Side-chain replacements in a minibinder against a NADAR domain

The target is a NADAR domain-containing protein from Pseudomonadota.

Target sequence: MTCGVRPFLKGFLSQWHPSNFSVDGIAFGNAEQFMMYKKATLFGDGMIAEKIVAAKHPSDHKRLGQQVRGFIQQDWDANKVEIVHAGNWAKFTQNKGLRKKLLATGNAILVEANPKDIIWGVGLAENDPDITNPDCWRGQNLLGEILMRVRAELADD

Starting binder: MSFFSEAWGSFGGKPTEEDLEFYGRMVRFYAEVIEELQEELEALERAGASPSILKEYRDSRAQKEKAESWYEELEEVYEEIREELER

Folding the sequences together gives this model.
């Protein structure tokens, strides 16, 4: 029947949801930690990369990612989608409960509600009445698109 | 999801209404995560004791414990901001 737009107000789709997974023998506790670790290694900042792996809270992961030395926006933009996809692939393939919840979203269009993020989200708050209308979005919703790709890939797996 | 903020103890100057709103959303976010995981754990308890179910239960319990710890810390920051804004 109708496949609606579904803003994700549910926490399991968030980069900050607790999720243990490993990539190349390194353990991570959430997708934000992985993203910031890969950002640090992309720019060769081994000291920040080690601090990110050692930190426990997503807010620290984000803060450390903002301290990555040698950051070049163009290089980050060229890699960020693949990095976030790899982290979410690991998150949802290594956590069966999260995988089930992601697949249960069916064909809904997943939308990250963040009024201050026009790259990863749609630039609208979760309680904004316009959030279910794609014509009103102010952002690219890259996280929502990545999650829908992971969902499709898992369905074919 | 991109989160603003070096906000965990990095207020620079005084906190703002935007800081209060952010931390309020994060507290509500983790409260919802905890509730959903509790429901999932209860469903897994009813599903039996196969090795797959037991692993899934342990994973979800670990996720809930982390969310509870983060919720408590975020709630403390939220209250500190609230008190500071009241002077």
């Amino acid at each position: 029947m109708t496949c609606g737009v579904r803003p994700f107000l549910k926490g399991f789709l968030s980069q900050w949801h607790p999720s243990n997974f490993s990539v190349d023998g390194i353990a991570f506790g959430n997708a934000e930690q992985f993203m910031m670790y890969k950002k640090a290694t992309l720019f060769g900042d081994g000291m920040i990369a080690e601090k990110i792996v050692a930190a426990k809270h997503p807010s620290d992961h984000k803060r450390l990612g903002q301290q990555v030395r040698g950051f070049i926006q163009q290089d980050w933009d060229a890699n960020k989608v693949e990095i976030v996809h790899a982290g979410n692939w690991a998150k949802f393939t290594q956590n069966k409960g999260l995988r089930k919840k992601l697949l249960a979203t069916g064909n809904a269009i997943l939308v990250e509600a963040n009024p201050k993020d026009i790259i990863w989200g749609v630039g609208l708050a979760e309680n904004d009445p316009d959030i279910t209308n794609p014509d009103c979005w102010r952002g690219q919703n890259l996280l929502g698109e990545i999650l829908m790709r992971v969902r499709a890939e898992l369905a074919d797996d | 999801m991109s989160f603003f903020s070096e906000a965990w103890g990095s207020f620079g100057g005084k906190p703002t209404e935007e800081d209060l709103e952010f931390y309020g959303r994060m507290v509500r976010f983790y409260a919802e995560v905890i509730e959903e995981l509790q429901e999932e754990l209860e469903a897994l308890e009813r599903a039996g004791a196969s090795p797959s179910i037991l692993k899934e239960y342990r994973d979800s319990r670990a996720q809930k414990e982390k969310a509870e710890s983060w919720y408590e810390e975020l709630e403390e920051v939220y209250e500190e901001i609230r008190e500071e804004l009241e002077r």

All structures and outcomes here come from computation, and none is measured in an experiment.

Q: With the starting binder as the template, what does Trp70Gln in its third helix do?

A: The mutant ranks far worse. Trp70 lies against the target's Pro18, His57 and Pro58 and hydrogen-bonds to His57, whereas the mutant has no reliably modelled complex. Glutamine can also hydrogen-bond, so the broad ring is probably what is missed.

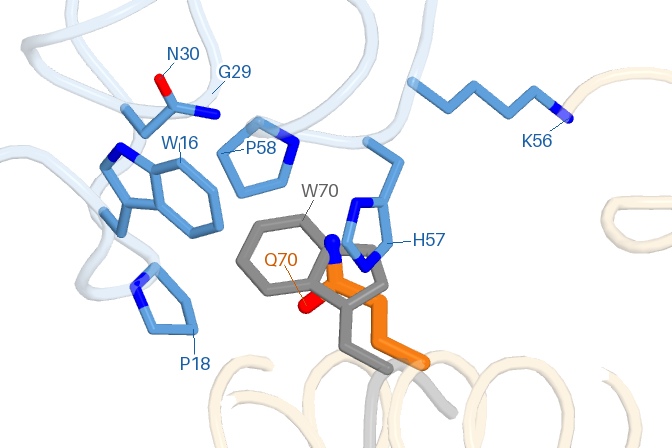
Trp70Gln, with the old side chain gray, the new one orange, and target residues including Pro18, His57 and Pro58 blue. The close-ups each come from a single predicted structure, whose polar contacts are dashed; the text counts only contacts that most of the models share.

Q: How does Glu18Leu, in the binder's second helix, fare?

A: It scores level with the template, which is kept. Neither side chain holds a lasting contact with the target. The binder shifts and its Ser52 loses a hydrogen bond to target Lys96, apparently at little cost.

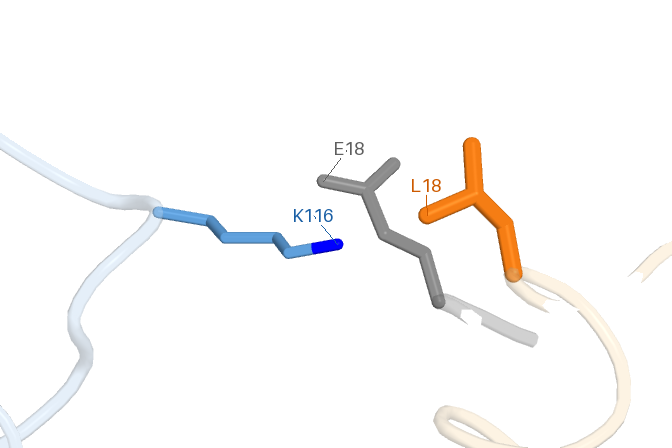
Glu18Leu, shown with target Lys116.

Q: What follows from pairing Gln63Lys with Glu73Val in the third helix?

A: The pair is predicted to diminish binding sharply. In the template, Gln63 rests on target His17 and Pro18, while Glu73 touches and hydrogen-bonds to target His57. The mutant cannot be placed with confidence, and either replacement could be responsible.

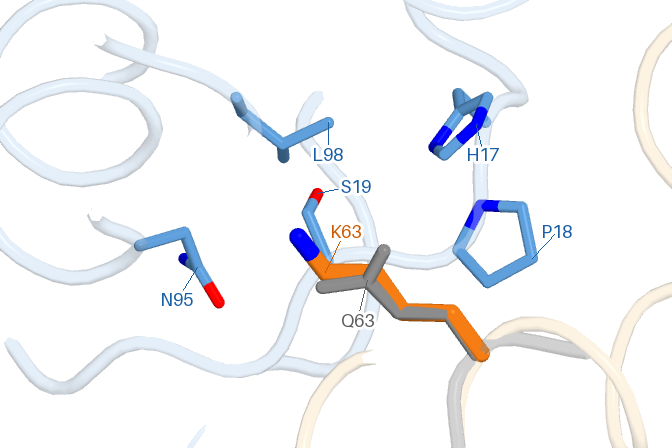
Gln63Lys among target His17, Pro18, Asn95 and Leu98.

Q: What about Leu37Tyr in the second helix?

A: This mutant ranks worse. Leu37 only grazes target His17 and Lys101, yet with tyrosine the binding mode becomes uncertain. The larger, more polar ring may not fit there.

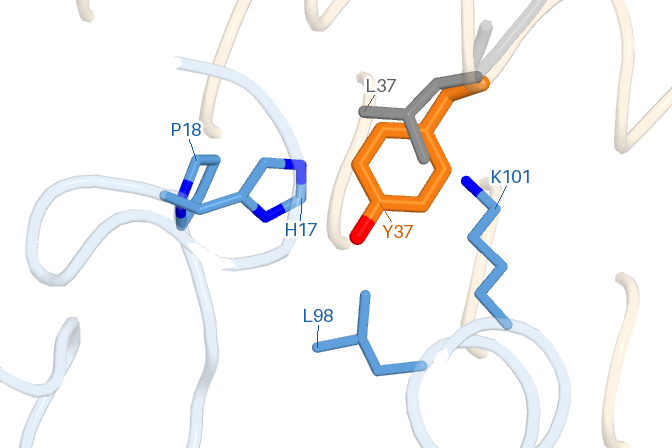
Leu37Tyr beside target His17, Pro18, Leu98 and Lys101.

Q: How does Glu40Trp, a turn further along, compare?

A: It scores far below the template. Glu40 forms a salt bridge with target Lys101, which a bulky, neutral tryptophan cannot reproduce. That may be why no dependable complex emerges.

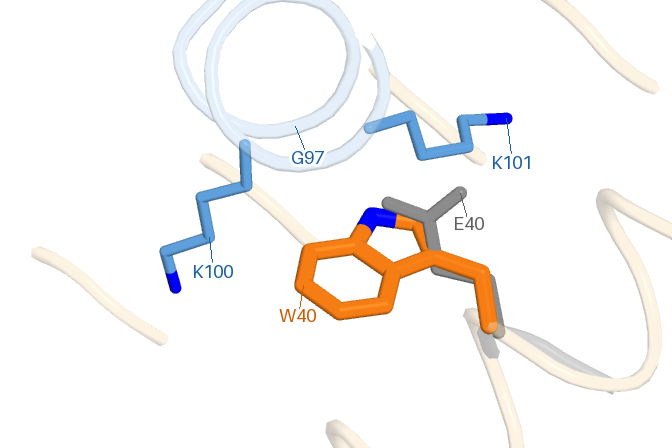
Glu40Trp near target Gly97, Lys100 and Lys101.

Q: What is the effect of Tyr30Trp in the second helix?

A: The mutant is expected to be a much weaker binder. Tyr30 leans on target Trp16 and hydrogen-bonds to its backbone, while the mutant's placement is unresolved. Tryptophan is larger and lacks the hydroxyl, so it probably cannot match that geometry.

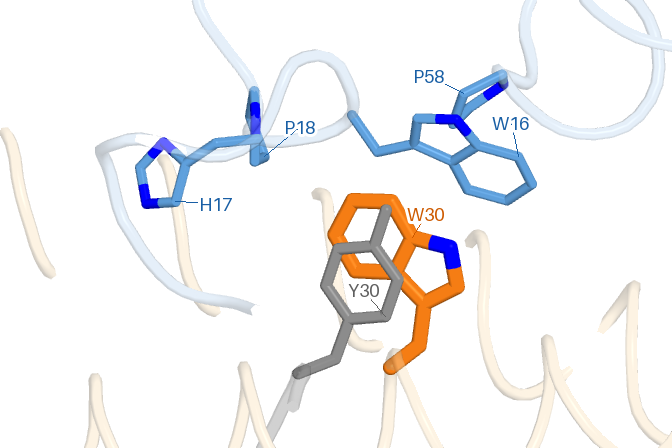
Tyr30Trp with target Trp16, His17, Pro18 and Pro58.

Q: What happens with Ser2His in the binder's opening loop plus Val33Tyr in its second helix?

A: Together they rank far worse. Ser2 only brushes target Glu112, Asn114, Asp117 and Trp120, while Val33 sits against target Gly11 and His17. The mutant yields no trustworthy arrangement. Crowding by tyrosine is plausible, but the two effects cannot be separated.

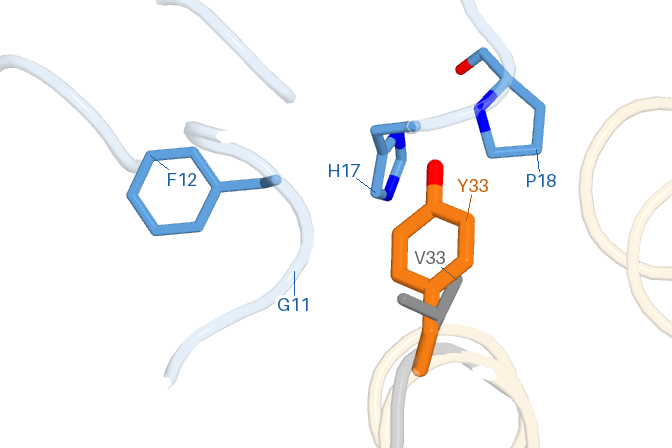
Val33Tyr beside target Gly11, Phe12, His17 and Pro18.

Q: How does Phe3Ala in the first helix fare?

A: It ranks far better and becomes the template. Neither residue touches the target steadily, but the binder repositions, bringing its Tyr23 against target Ser59 and its Met26 against target Pro58 and Ser59. Removing the ring may help indirectly by letting the binder settle differently.

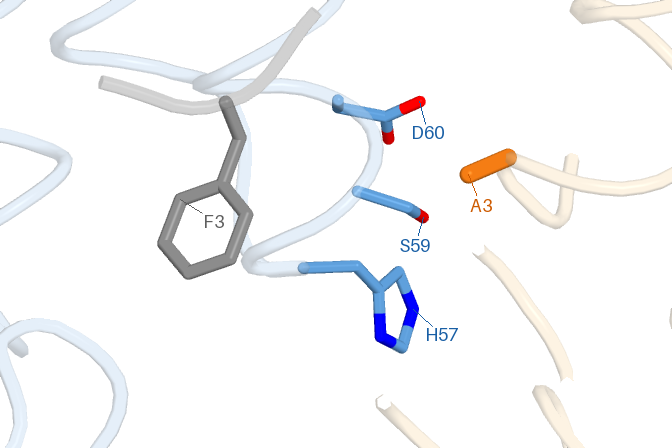
Phe3Ala, shown with target His57, Ser59 and Asp60.

Q: What does Glu40Lys do to this template?

A: It is predicted to diminish binding greatly. Glu40 lies along target Lys101 and pairs with its charge, and the mutant has no convincing bound position. Lysine would put like charges together. Taken with the tryptophan result, this suggests that the negative charge matters.

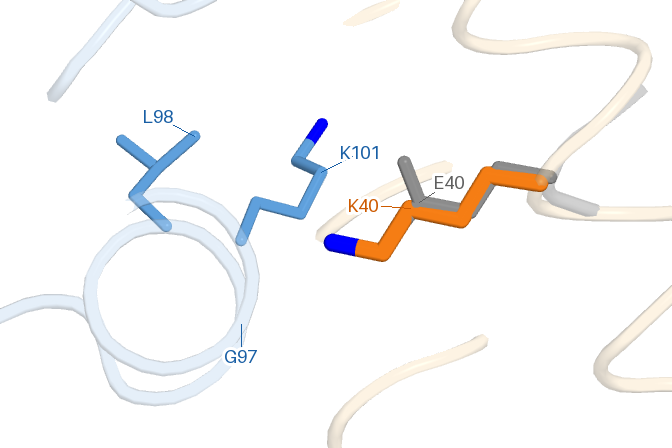
Glu40Lys near target Gly97, Leu98 and Lys101.

Q: How does Tyr30Trp fare with Ala3 in the binder?

A: Again it scores far below the template. Here Tyr30 contacts target Pro58 as well as Trp16 and keeps its backbone hydrogen bond. Tryptophan once more leaves the complex uncertain, supporting a specific fit for tyrosine.

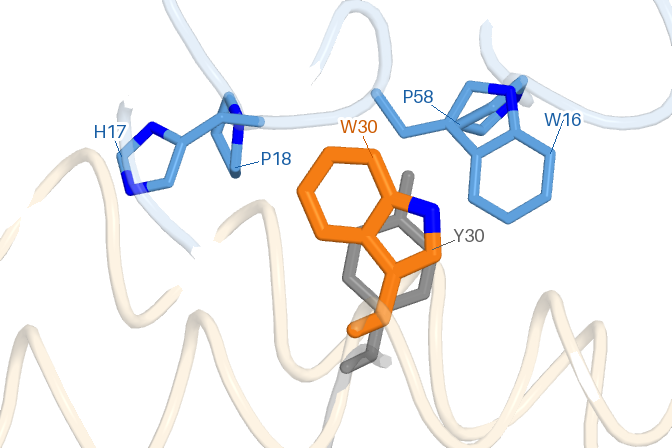
Tyr30Trp among target Trp16, His17, Pro18 and Pro58.

Q: What comes of Asp59Gln in the third helix?

A: It is predicted to boost binding and is carried forward. Asp59 has no stable partner, whereas Gln59 hydrogen-bonds to the backbone of target Gln94 and Lys96 and touches Asn95. The longer reach and hydrogen-donating amide probably allow this. Binder Glu56 also gains contact with Lys96, although binder Glu21 loses its salt bridge to target Lys116 and binder Phe22 leaves target Ser59 and Lys62.

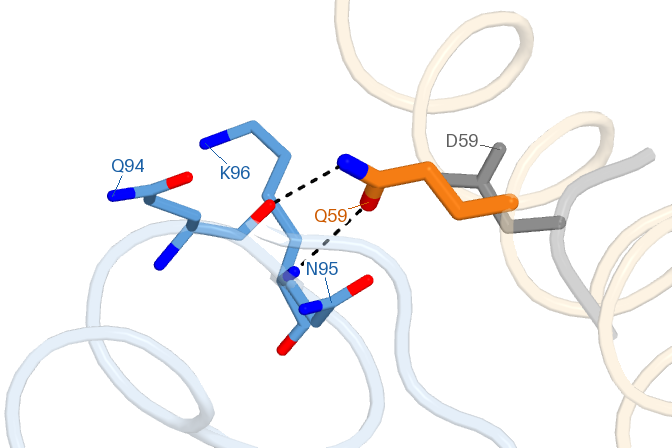
Asp59Gln beside target Gln94, Asn95 and Lys96.

Q: How do Lys55Glu and Gln63Leu, both in the third helix, perform together?

A: The mutant scores above the template and takes its place. Glu55 touches target Lys96 as Lys55 does, but with a complementary charge. Leu63 gives up glutamine's hydrogen bond to target Asn95, keeps Pro18 and Leu98, and adds Ser19 and Asn20. Binder Val33 also reaches Pro18. Either charge matching or nonpolar packing could explain the gain.

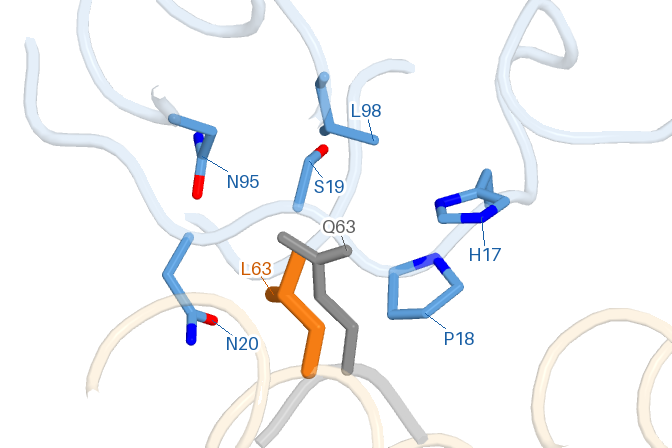
Gln63Leu among target Pro18, Ser19, Asn20, Asn95 and Leu98.

Q: What does Gln59Tyr do in the same helix?

A: It ranks far worse. Tyrosine touches and hydrogen-bonds to target Asn95 but forfeits glutamine's bonds to the Gln94 and Lys96 backbone. The binder shifts, parting its Val33 from target Pro18 and its Glu56 from target Lys96 and Gly97. New contacts, such as binder Phe11 on target Arg63, apparently do not compensate.

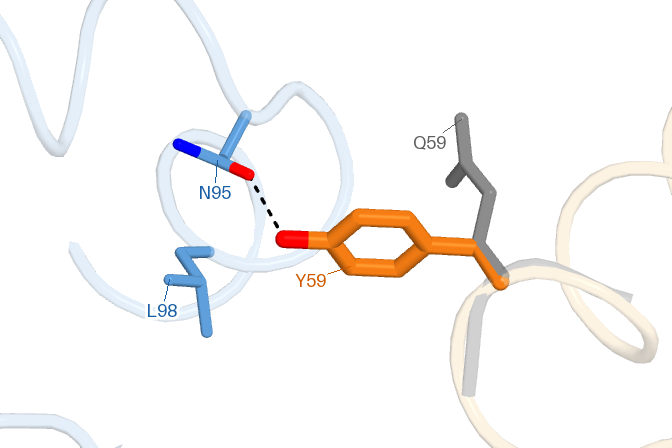
Gln59Tyr with target Asn95 and Leu98.

Q: How does Glu36Asp in the second helix compare?

A: Its rank is essentially unchanged, and the template keeps Glu36. The shorter aspartate loses the salt bridge to target Lys101. That bridge seems dispensable, perhaps because binder Glu40 pairs with the same lysine.

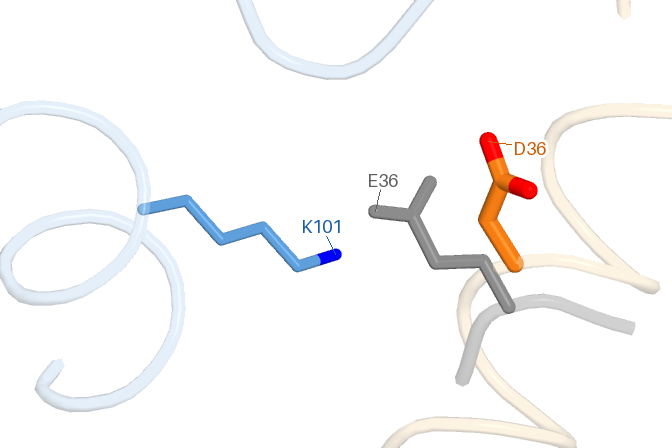
Glu36Asp, shown with target Lys101.

Q: What is the effect of Leu63Arg in the third helix?

A: A much weaker binder is expected. Arginine keeps target Pro18 and Leu98 and hydrogen-bonds to Asn95, but loses Ser19 and Asn20. Binder Val33 also leaves target His17 and Pro18, and, despite new polar contacts elsewhere, binder Glu6 nears the like-charged target Asp60. A charged group probably suits the nonpolar Pro18 and Leu98 poorly, which also fits the earlier mutant containing Lys63.

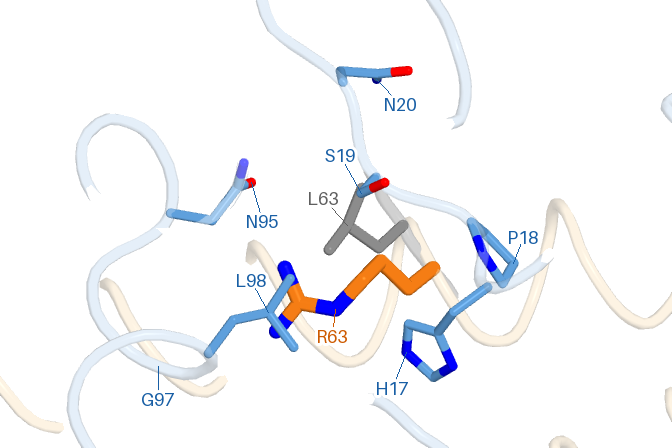
Leu63Arg among target Pro18, Ser19, Asn20, Asn95 and Leu98.

Q: What happens when Glu36Ile in the second helix joins Glu56Asp in the third?

A: The pair scores far below the template. Ile36 loses the bridge to target Lys101 and only skims Gly11. Asp56 retains the bridge to target Lys100 but loses glutamate's packing along Lys96, Gly97 and Lys100. Binder Glu55 leaves Lys96 too, and binder Gln59 loses its bonds to the target backbone. Since Glu36Asp is tolerated, the shortening at position 56 is the likelier cause, though neither replacement is tested alone.

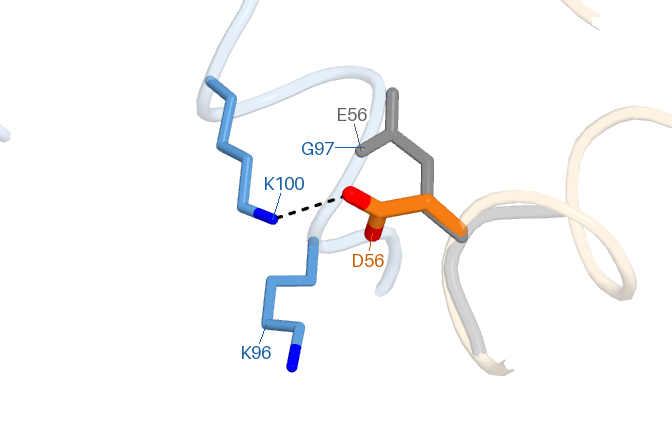
Glu56Asp beside target Lys96, Gly97 and Lys100.

The best design carries Phe3Ala, Lys55Glu, Asp59Gln and Gln63Leu. It ranks far better than the starting binder, and its interface is predicted with confidence.

Final binder: MSAFSEAWGSFGGKPTEEDLEFYGRMVRFYAEVIEELQEELEALERAGASPSILEEYRQSRALKEKAESWYEELEEVYEEIREELER

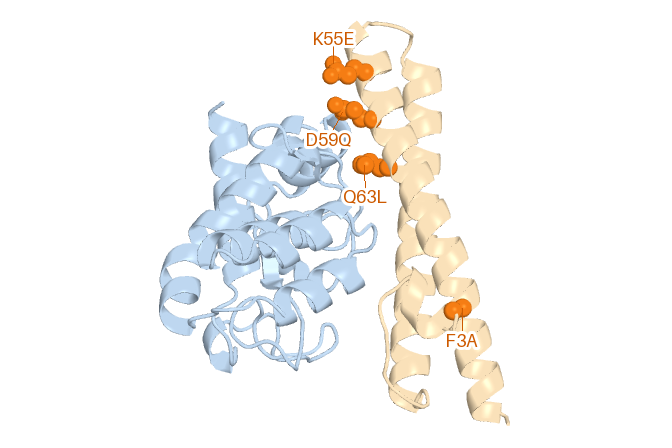
The whole final complex, with the target pale blue, the binder pale orange and the side chains that differ from the start as orange spheres.

Against this target, the predictions favor a binder with Trp70 spread over target Pro18, His57 and Pro58, and Tyr30 bonded to the backbone of target Trp16. They favor an uncharged leucine at binder position 63, against target Pro18 and Leu98, and glutamine at 59 to reach the backbone of target Gln94 and Lys96. The target's lysines appear to call for glutamates, most clearly at binder position 40, facing Lys101. Support for the binder's Glu55, Glu56, Glu73 and compact Val33 is less direct, coming from paired replacements. Alanine is preferred to phenylalanine at position 3, even without a steady contact.

In the binder, the predictions disfavor positive charge at 40 or 63, larger rings at 30, and new rings at 37, 40 or 59. They also argue against trading the broad ring at 70 for a smaller polar side chain.